Biochemist: The starting design is a 64-residue minibinder against a bacterial DinB family protein. How does it sit?

Target: MIETVKRSITSQYEAGLCTIYYCVARCPDALWNSRVAKYPFCQAAFHALFYADYYLSPEPDAFRTQPFHLAHAAFFGDYEQLEDREPVGVYEKLAIQAYVRFCRDKAIETLAAETAEDLEAKTKFNRKDFSRLEAHIYNIRHLQHHSAQLSLRLRLDSDVDTPWIGAGWREPGVGK

Starting binder: KKYTIEDLFDIYEAFAEENFGDPKFAYTDDGNEYAESPEGKAKLQEYLDKNTGLDVDYFLWATQ

Structural biologist: All structures and binding effects here are computed rather than measured, and may be mistaken. The binder's first helix lays Ile5, Glu6 and Phe9 against the target's Phe50, Tyr51, Tyr54 and Arg127. Its fifth helix puts Tyr58 on the target's loop residues Leu82, Glu86 and Pro87, and Trp61 among Tyr39, Ala44, His47 and Tyr79.

Biochemist: What does D49T do, in the binder's fourth helix?

Structural biologist: Predicted affinity is essentially unchanged. Neither aspartate nor threonine keeps steady contact with the target, so the starting design remains the parent sequence.

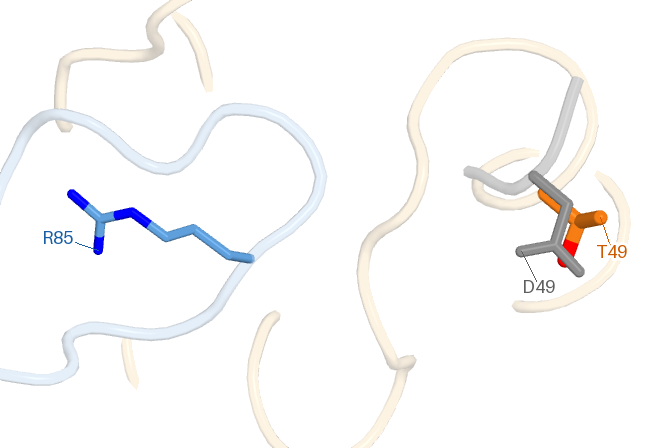
D49T near the target's Arg85, with the old side chain gray, the new one orange and target residues blue. Dashes in these pictures mark polar contacts in a single prediction; the text goes by what most predictions agree on, which may be fewer bonds.

Biochemist: And L54F, in the loop after that helix?

Structural biologist: This mutant is predicted to bind more tightly and becomes the parent sequence. Leucine only grazes the target's Leu82, Asp84 and Arg85, whereas phenylalanine rests against Leu82 and Arg85. The broad ring probably suits both the leucine and arginine's long side chain. The binder's Lys1 and Tyr3 also reach Arg85.

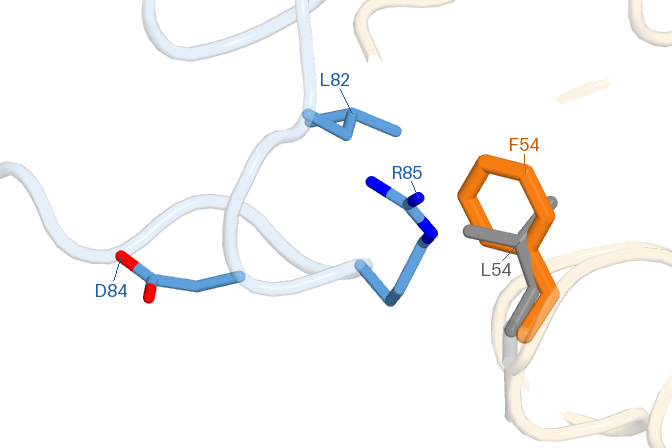
L54F with the target's Leu82, Asp84 and Arg85.

Biochemist: What about I5L with K41G?

Structural biologist: Predicted affinity decreases. Leu5 keeps the target's Phe50 and touches Tyr51 and Tyr54, but loses isoleucine's packing and backbone hydrogen bond with Glu80. Binder position 41 has no steady target contact, though glycine could loosen its helix. Either substitution may be responsible.

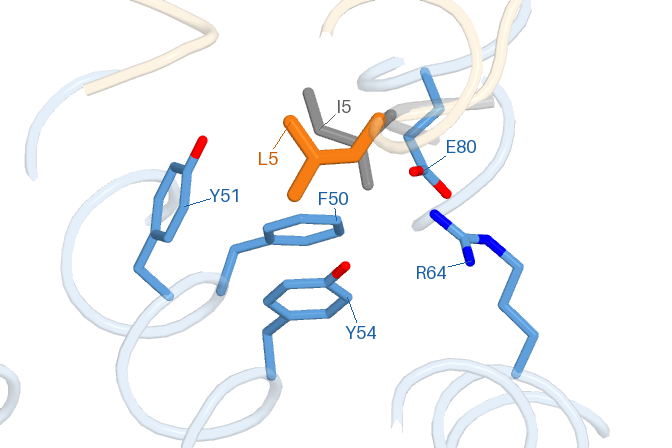
I5L with the target's Phe50, Tyr51, Tyr54 and Glu80.

Biochemist: How does Y58A fare?

Structural biologist: It is predicted to bind more weakly. Tyrosine covers the target's Leu82, Glu86 and Pro87, while alanine reaches only Glu86, and the binder's contacts with Arg85 from Lys1, Tyr3 and Thr52 disappear. A methyl group seems too small to cover this loop.

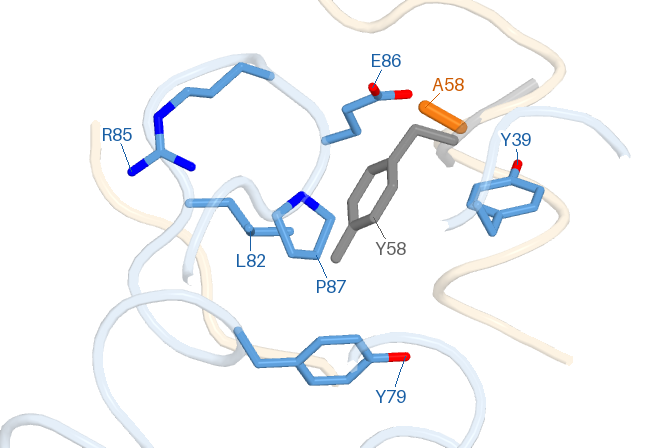
Y58A with the target's Leu82, Glu86 and Pro87.

Biochemist: Suppose we combine T4A and F9R.

Structural biologist: The pair lowers predicted affinity. Binder position 4 only brushes the target either way. Arg9 hydrogen-bonds to the target's Tyr51 and Tyr55, but gives up phenylalanine's contact with Tyr54 and brings positive charge close to Arg127. Repulsion is a plausible cause, though T4A may contribute.

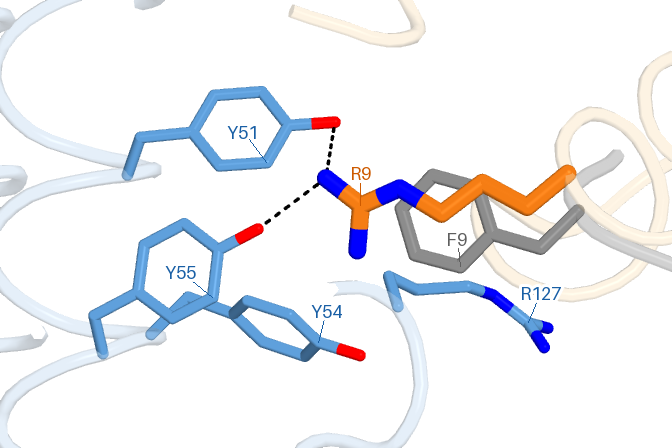
F9R with the target's Tyr51, Tyr54, Tyr55 and Arg127.

Biochemist: What happens with Y3R and E6Y?

Structural biologist: This mutant is predicted to bind far more weakly, and its placement is too uncertain to describe new contacts. In the parent sequence, Tyr3 lies on the target's Arg85, while Glu6 hydrogen-bonds to Tyr54 and forms a salt bridge with Arg64. The substitutions might put like charges together and remove a favorable pairing, but their effects cannot be separated.

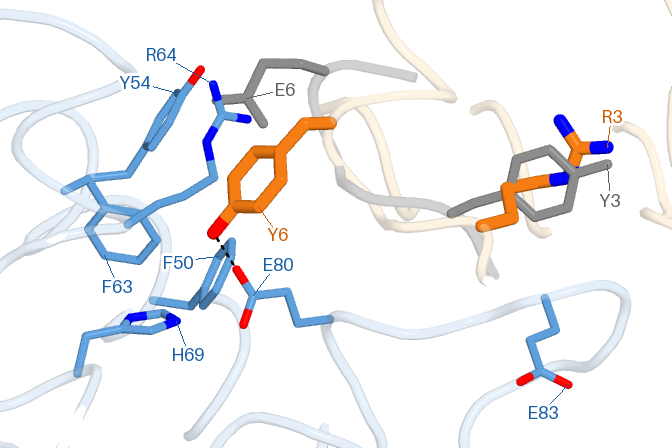
E6Y and Y3R with the target's Tyr54, Arg64, Glu80 and Glu83.

Biochemist: And K41G together with F54H?

Structural biologist: Weaker binding is predicted. Where Phe54 rests on the target's Leu82 and Arg85, histidine merely skims Glu83, Asp84 and Arg85, and the binder's first residues lose contacts with that loop. A smaller, more polar ring probably fits less well, although Gly41, still away from the target, could share the blame.

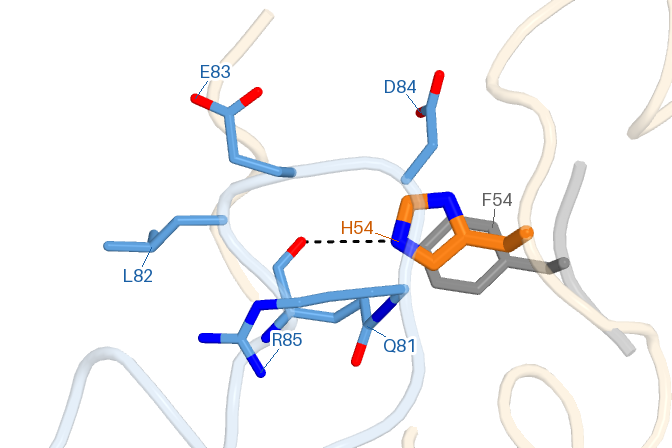
F54H with the target's Leu82, Glu83, Asp84 and Arg85.

Biochemist: What comes of E6G with D57E?

Structural biologist: Predicted affinity decreases. Gly6 loses glutamate's interactions with the target's Tyr54 and Arg64. In the fifth helix, Glu57 retains the backbone hydrogen bond to the target's Tyr39 but not aspartate's salt bridge with Lys38. Both losses could matter, and the second suggests that reach counts as well as charge.

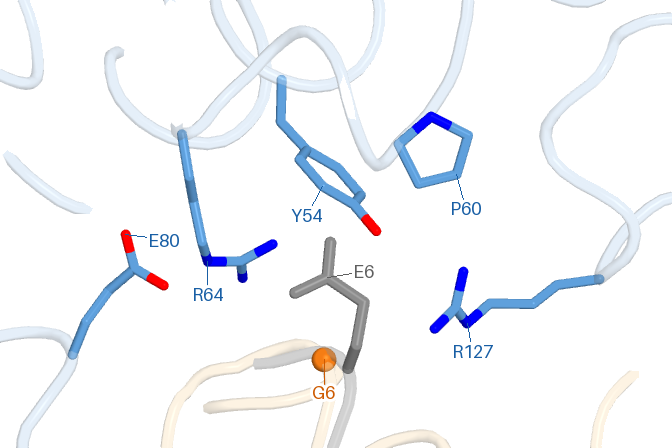
E6G with the target's Tyr54, Arg64 and Glu80.

Biochemist: How about K1E and I5Y?

Structural biologist: Together they are predicted to bind more weakly. Binder position 1 keeps its backbone hydrogen bond to the target's Arg85. Tyr5 keeps Phe50, adds Tyr51, Tyr79 and Leu82, and hydrogen-bonds to Tyr79, but lets go of Glu80. The binder's Phe9 and Tyr58 also lose some packing, so the ring may displace its neighbors, though K1E's share is unknown.

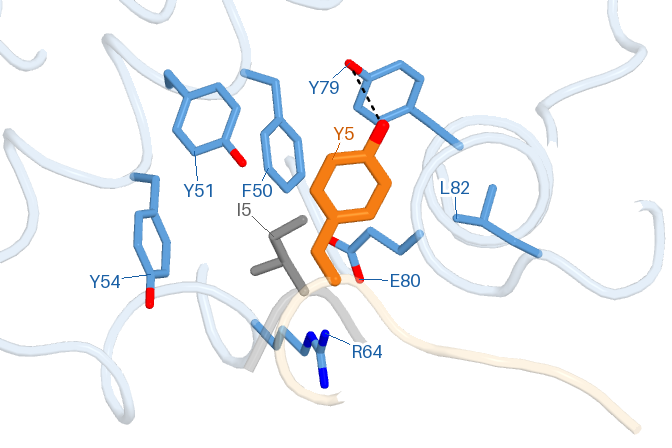
I5Y with the target's Phe50, Tyr51, Tyr79, Glu80 and Leu82.

Biochemist: What does Y58N do?

Structural biologist: It decreases predicted affinity. Asparagine hydrogen-bonds to the target's Tyr39 and still touches Glu86 and Pro87, but Leu82 is lost, along with the same Arg85 contacts as with alanine. The new bond apparently cannot replace the ring's surface.

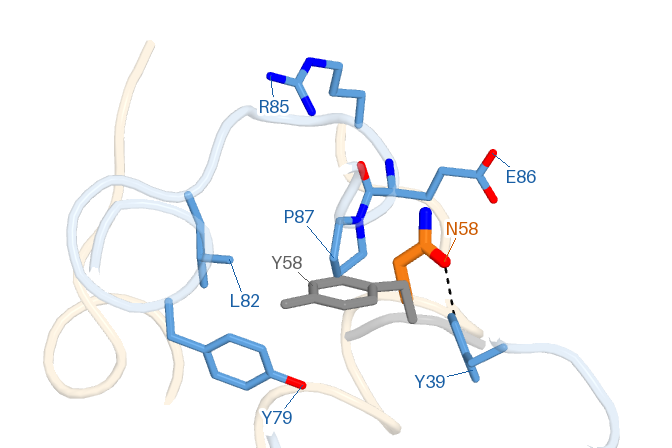
Y58N with the target's Tyr39, Leu82, Glu86 and Pro87.

Biochemist: And F9V paired with Y58K?

Structural biologist: Predicted affinity decreases sharply, and no reliable bound arrangement emerges. The pair removes the ring lying on the target's Tyr51, Tyr54 and Arg127 and the ring covering Leu82, Glu86 and Pro87. Stripping aromatic surface from both helices may leave too little to seat the binder.

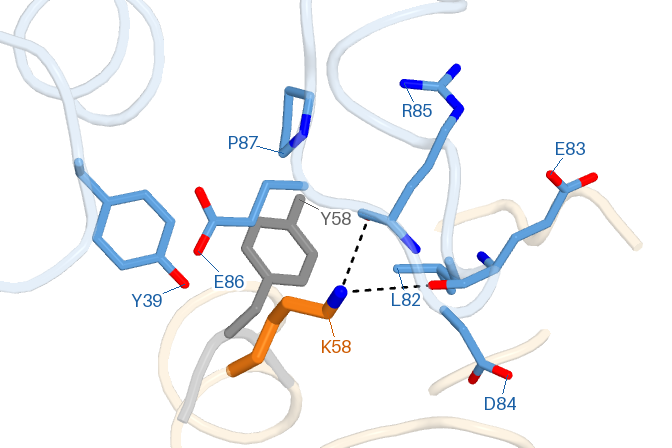
Y58K with the target's Leu82, Glu86 and Pro87.

Biochemist: What about the loop substitutions K2R and G53H?

Structural biologist: This mutant is predicted to bind about as tightly as the parent sequence, which stays. Arg2 trades lysine's contacts with the target's Gln81 and Glu83 for packing and a backbone hydrogen bond with Leu82. His53 engages Asp84, where glycine only grazes Arg85. Other binder contacts with Arg85 vanish, so gains and losses may cancel.

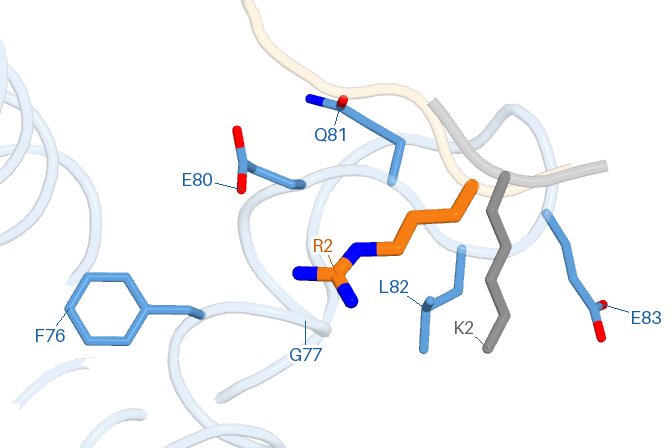
K2R with the target's Gln81, Leu82 and Glu83.

Biochemist: How does Y58T compare?

Structural biologist: It is predicted to bind more weakly. Threonine keeps the target's Glu86 but misses Leu82 and Pro87. Here the Arg85 contacts survive, which points to lost coverage by the side chain itself as the problem shared with alanine and asparagine.

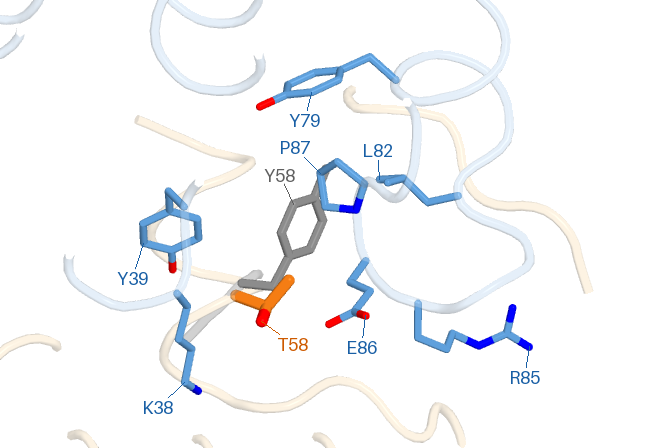
Y58T with the target's Leu82, Glu86 and Pro87.

Biochemist: And A62L, in the fifth helix?

Structural biologist: Predicted affinity increases, and this becomes the parent sequence. Leucine keeps alanine's backbone hydrogen bond to the target's Tyr51 and extends onto Tyr79 and Pro87, probably filling nonpolar space that alanine leaves empty. The binder's Ile5 gains a backbone hydrogen bond with Tyr79 and its Tyr58 reaches Lys38 and Tyr39, although Lys1 and Tyr3 leave Arg85.

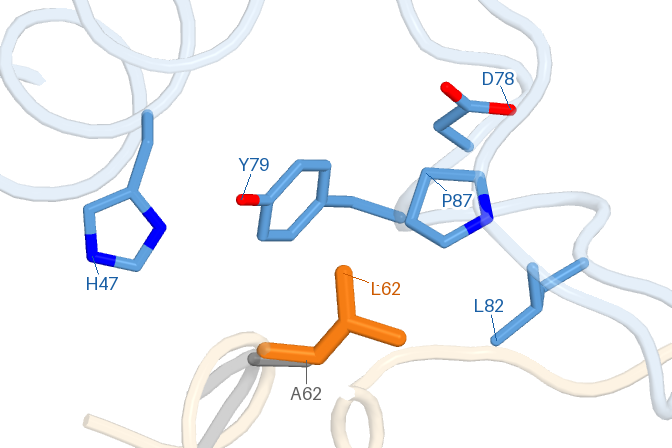
A62L with the target's Tyr79 and Pro87.

Biochemist: What do Y27W and Y58W do together?

Structural biologist: They are predicted to bind more tightly, and both are carried forward. In the second helix, Trp27 lies on the target's Arg127 as tyrosine does. Trp58 gives up tyrosine's hydrogen bonds to the target's Arg35 and Lys38 backbone, but keeps Lys38, Tyr39, Glu86 and Pro87 covered and adds Pro40 and Gln43. The binder's Trp61 also hydrogen-bonds to Tyr79. Wider coverage fits the earlier results at position 58, though Trp27 may help too.

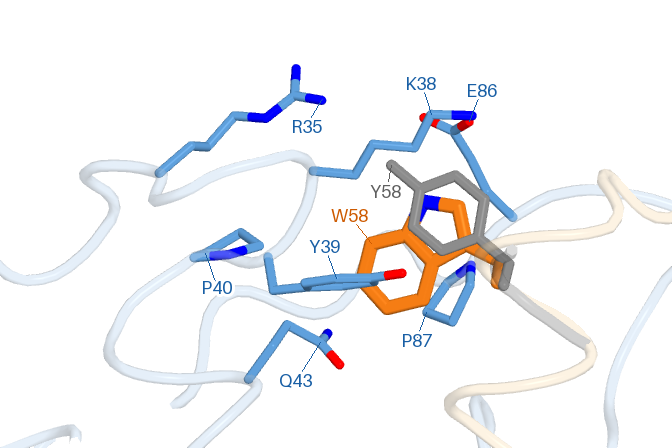
Y58W with the target's Arg35, Lys38, Tyr39, Pro40, Gln43, Glu86 and Pro87.

Biochemist: What about T4S with I11V?

Structural biologist: Predicted affinity increases, so both join the parent sequence. Ser4 touches the target's Glu80 where threonine touches Arg64, and binder position 11 has no steady target contact either way. Elsewhere, the binder's Ile5 gains packing on Tyr51, Glu13 a salt bridge with Arg127, and Thr52 a backbone hydrogen bond to Arg85. The first helix may settle differently, but the contacts do not clearly explain the gain.

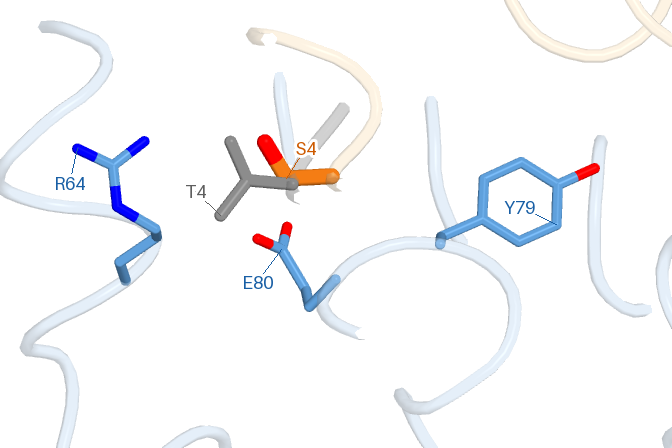
T4S with the target's Arg64 and Glu80.

Biochemist: Which design is best overall?

Structural biologist: The one carrying T4S, I11V, Y27W, L54F, Y58W and A62L. It is predicted to bind far more tightly than the starting design, and its interface is modelled with confidence.

Final binder: KKYSIEDLFDVYEAFAEENFGDPKFAWTDDGNEYAESPEGKAKLQEYLDKNTGFDVDWFLWLTQ

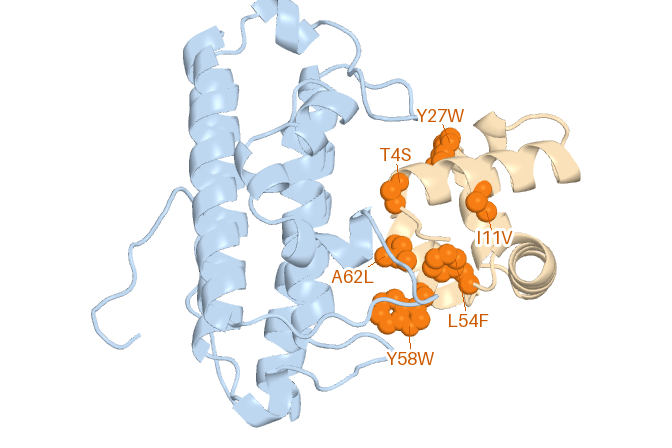
The final complex, with the target pale blue, the binder pale orange and side chains that differ from the start as orange spheres.

Biochemist: So what does this target want from a binder?

Structural biologist: The predictions favor broad aromatic and nonpolar contact. The clearest evidence is for phenylalanine at binder position 54, on the target's Leu82 and Arg85; a large ring at 58, over Glu86 and Pro87; and leucine at 62, against Tyr79 and Pro87. Trp61 sits beside the target's Tyr39 and His47 but is never varied.

On paired substitutions alone, they also favor binder Ile5 and Phe9 against the target's Phe50, Tyr51 and Tyr54, an aromatic residue at 27 on Arg127, Glu6 bonding to Tyr54, and Asp57 pairing with Lys38. They disfavor small side chains at 58 and, less certainly, histidine at 54, positive charge beside the target's arginines, and glycine within the binder's helices.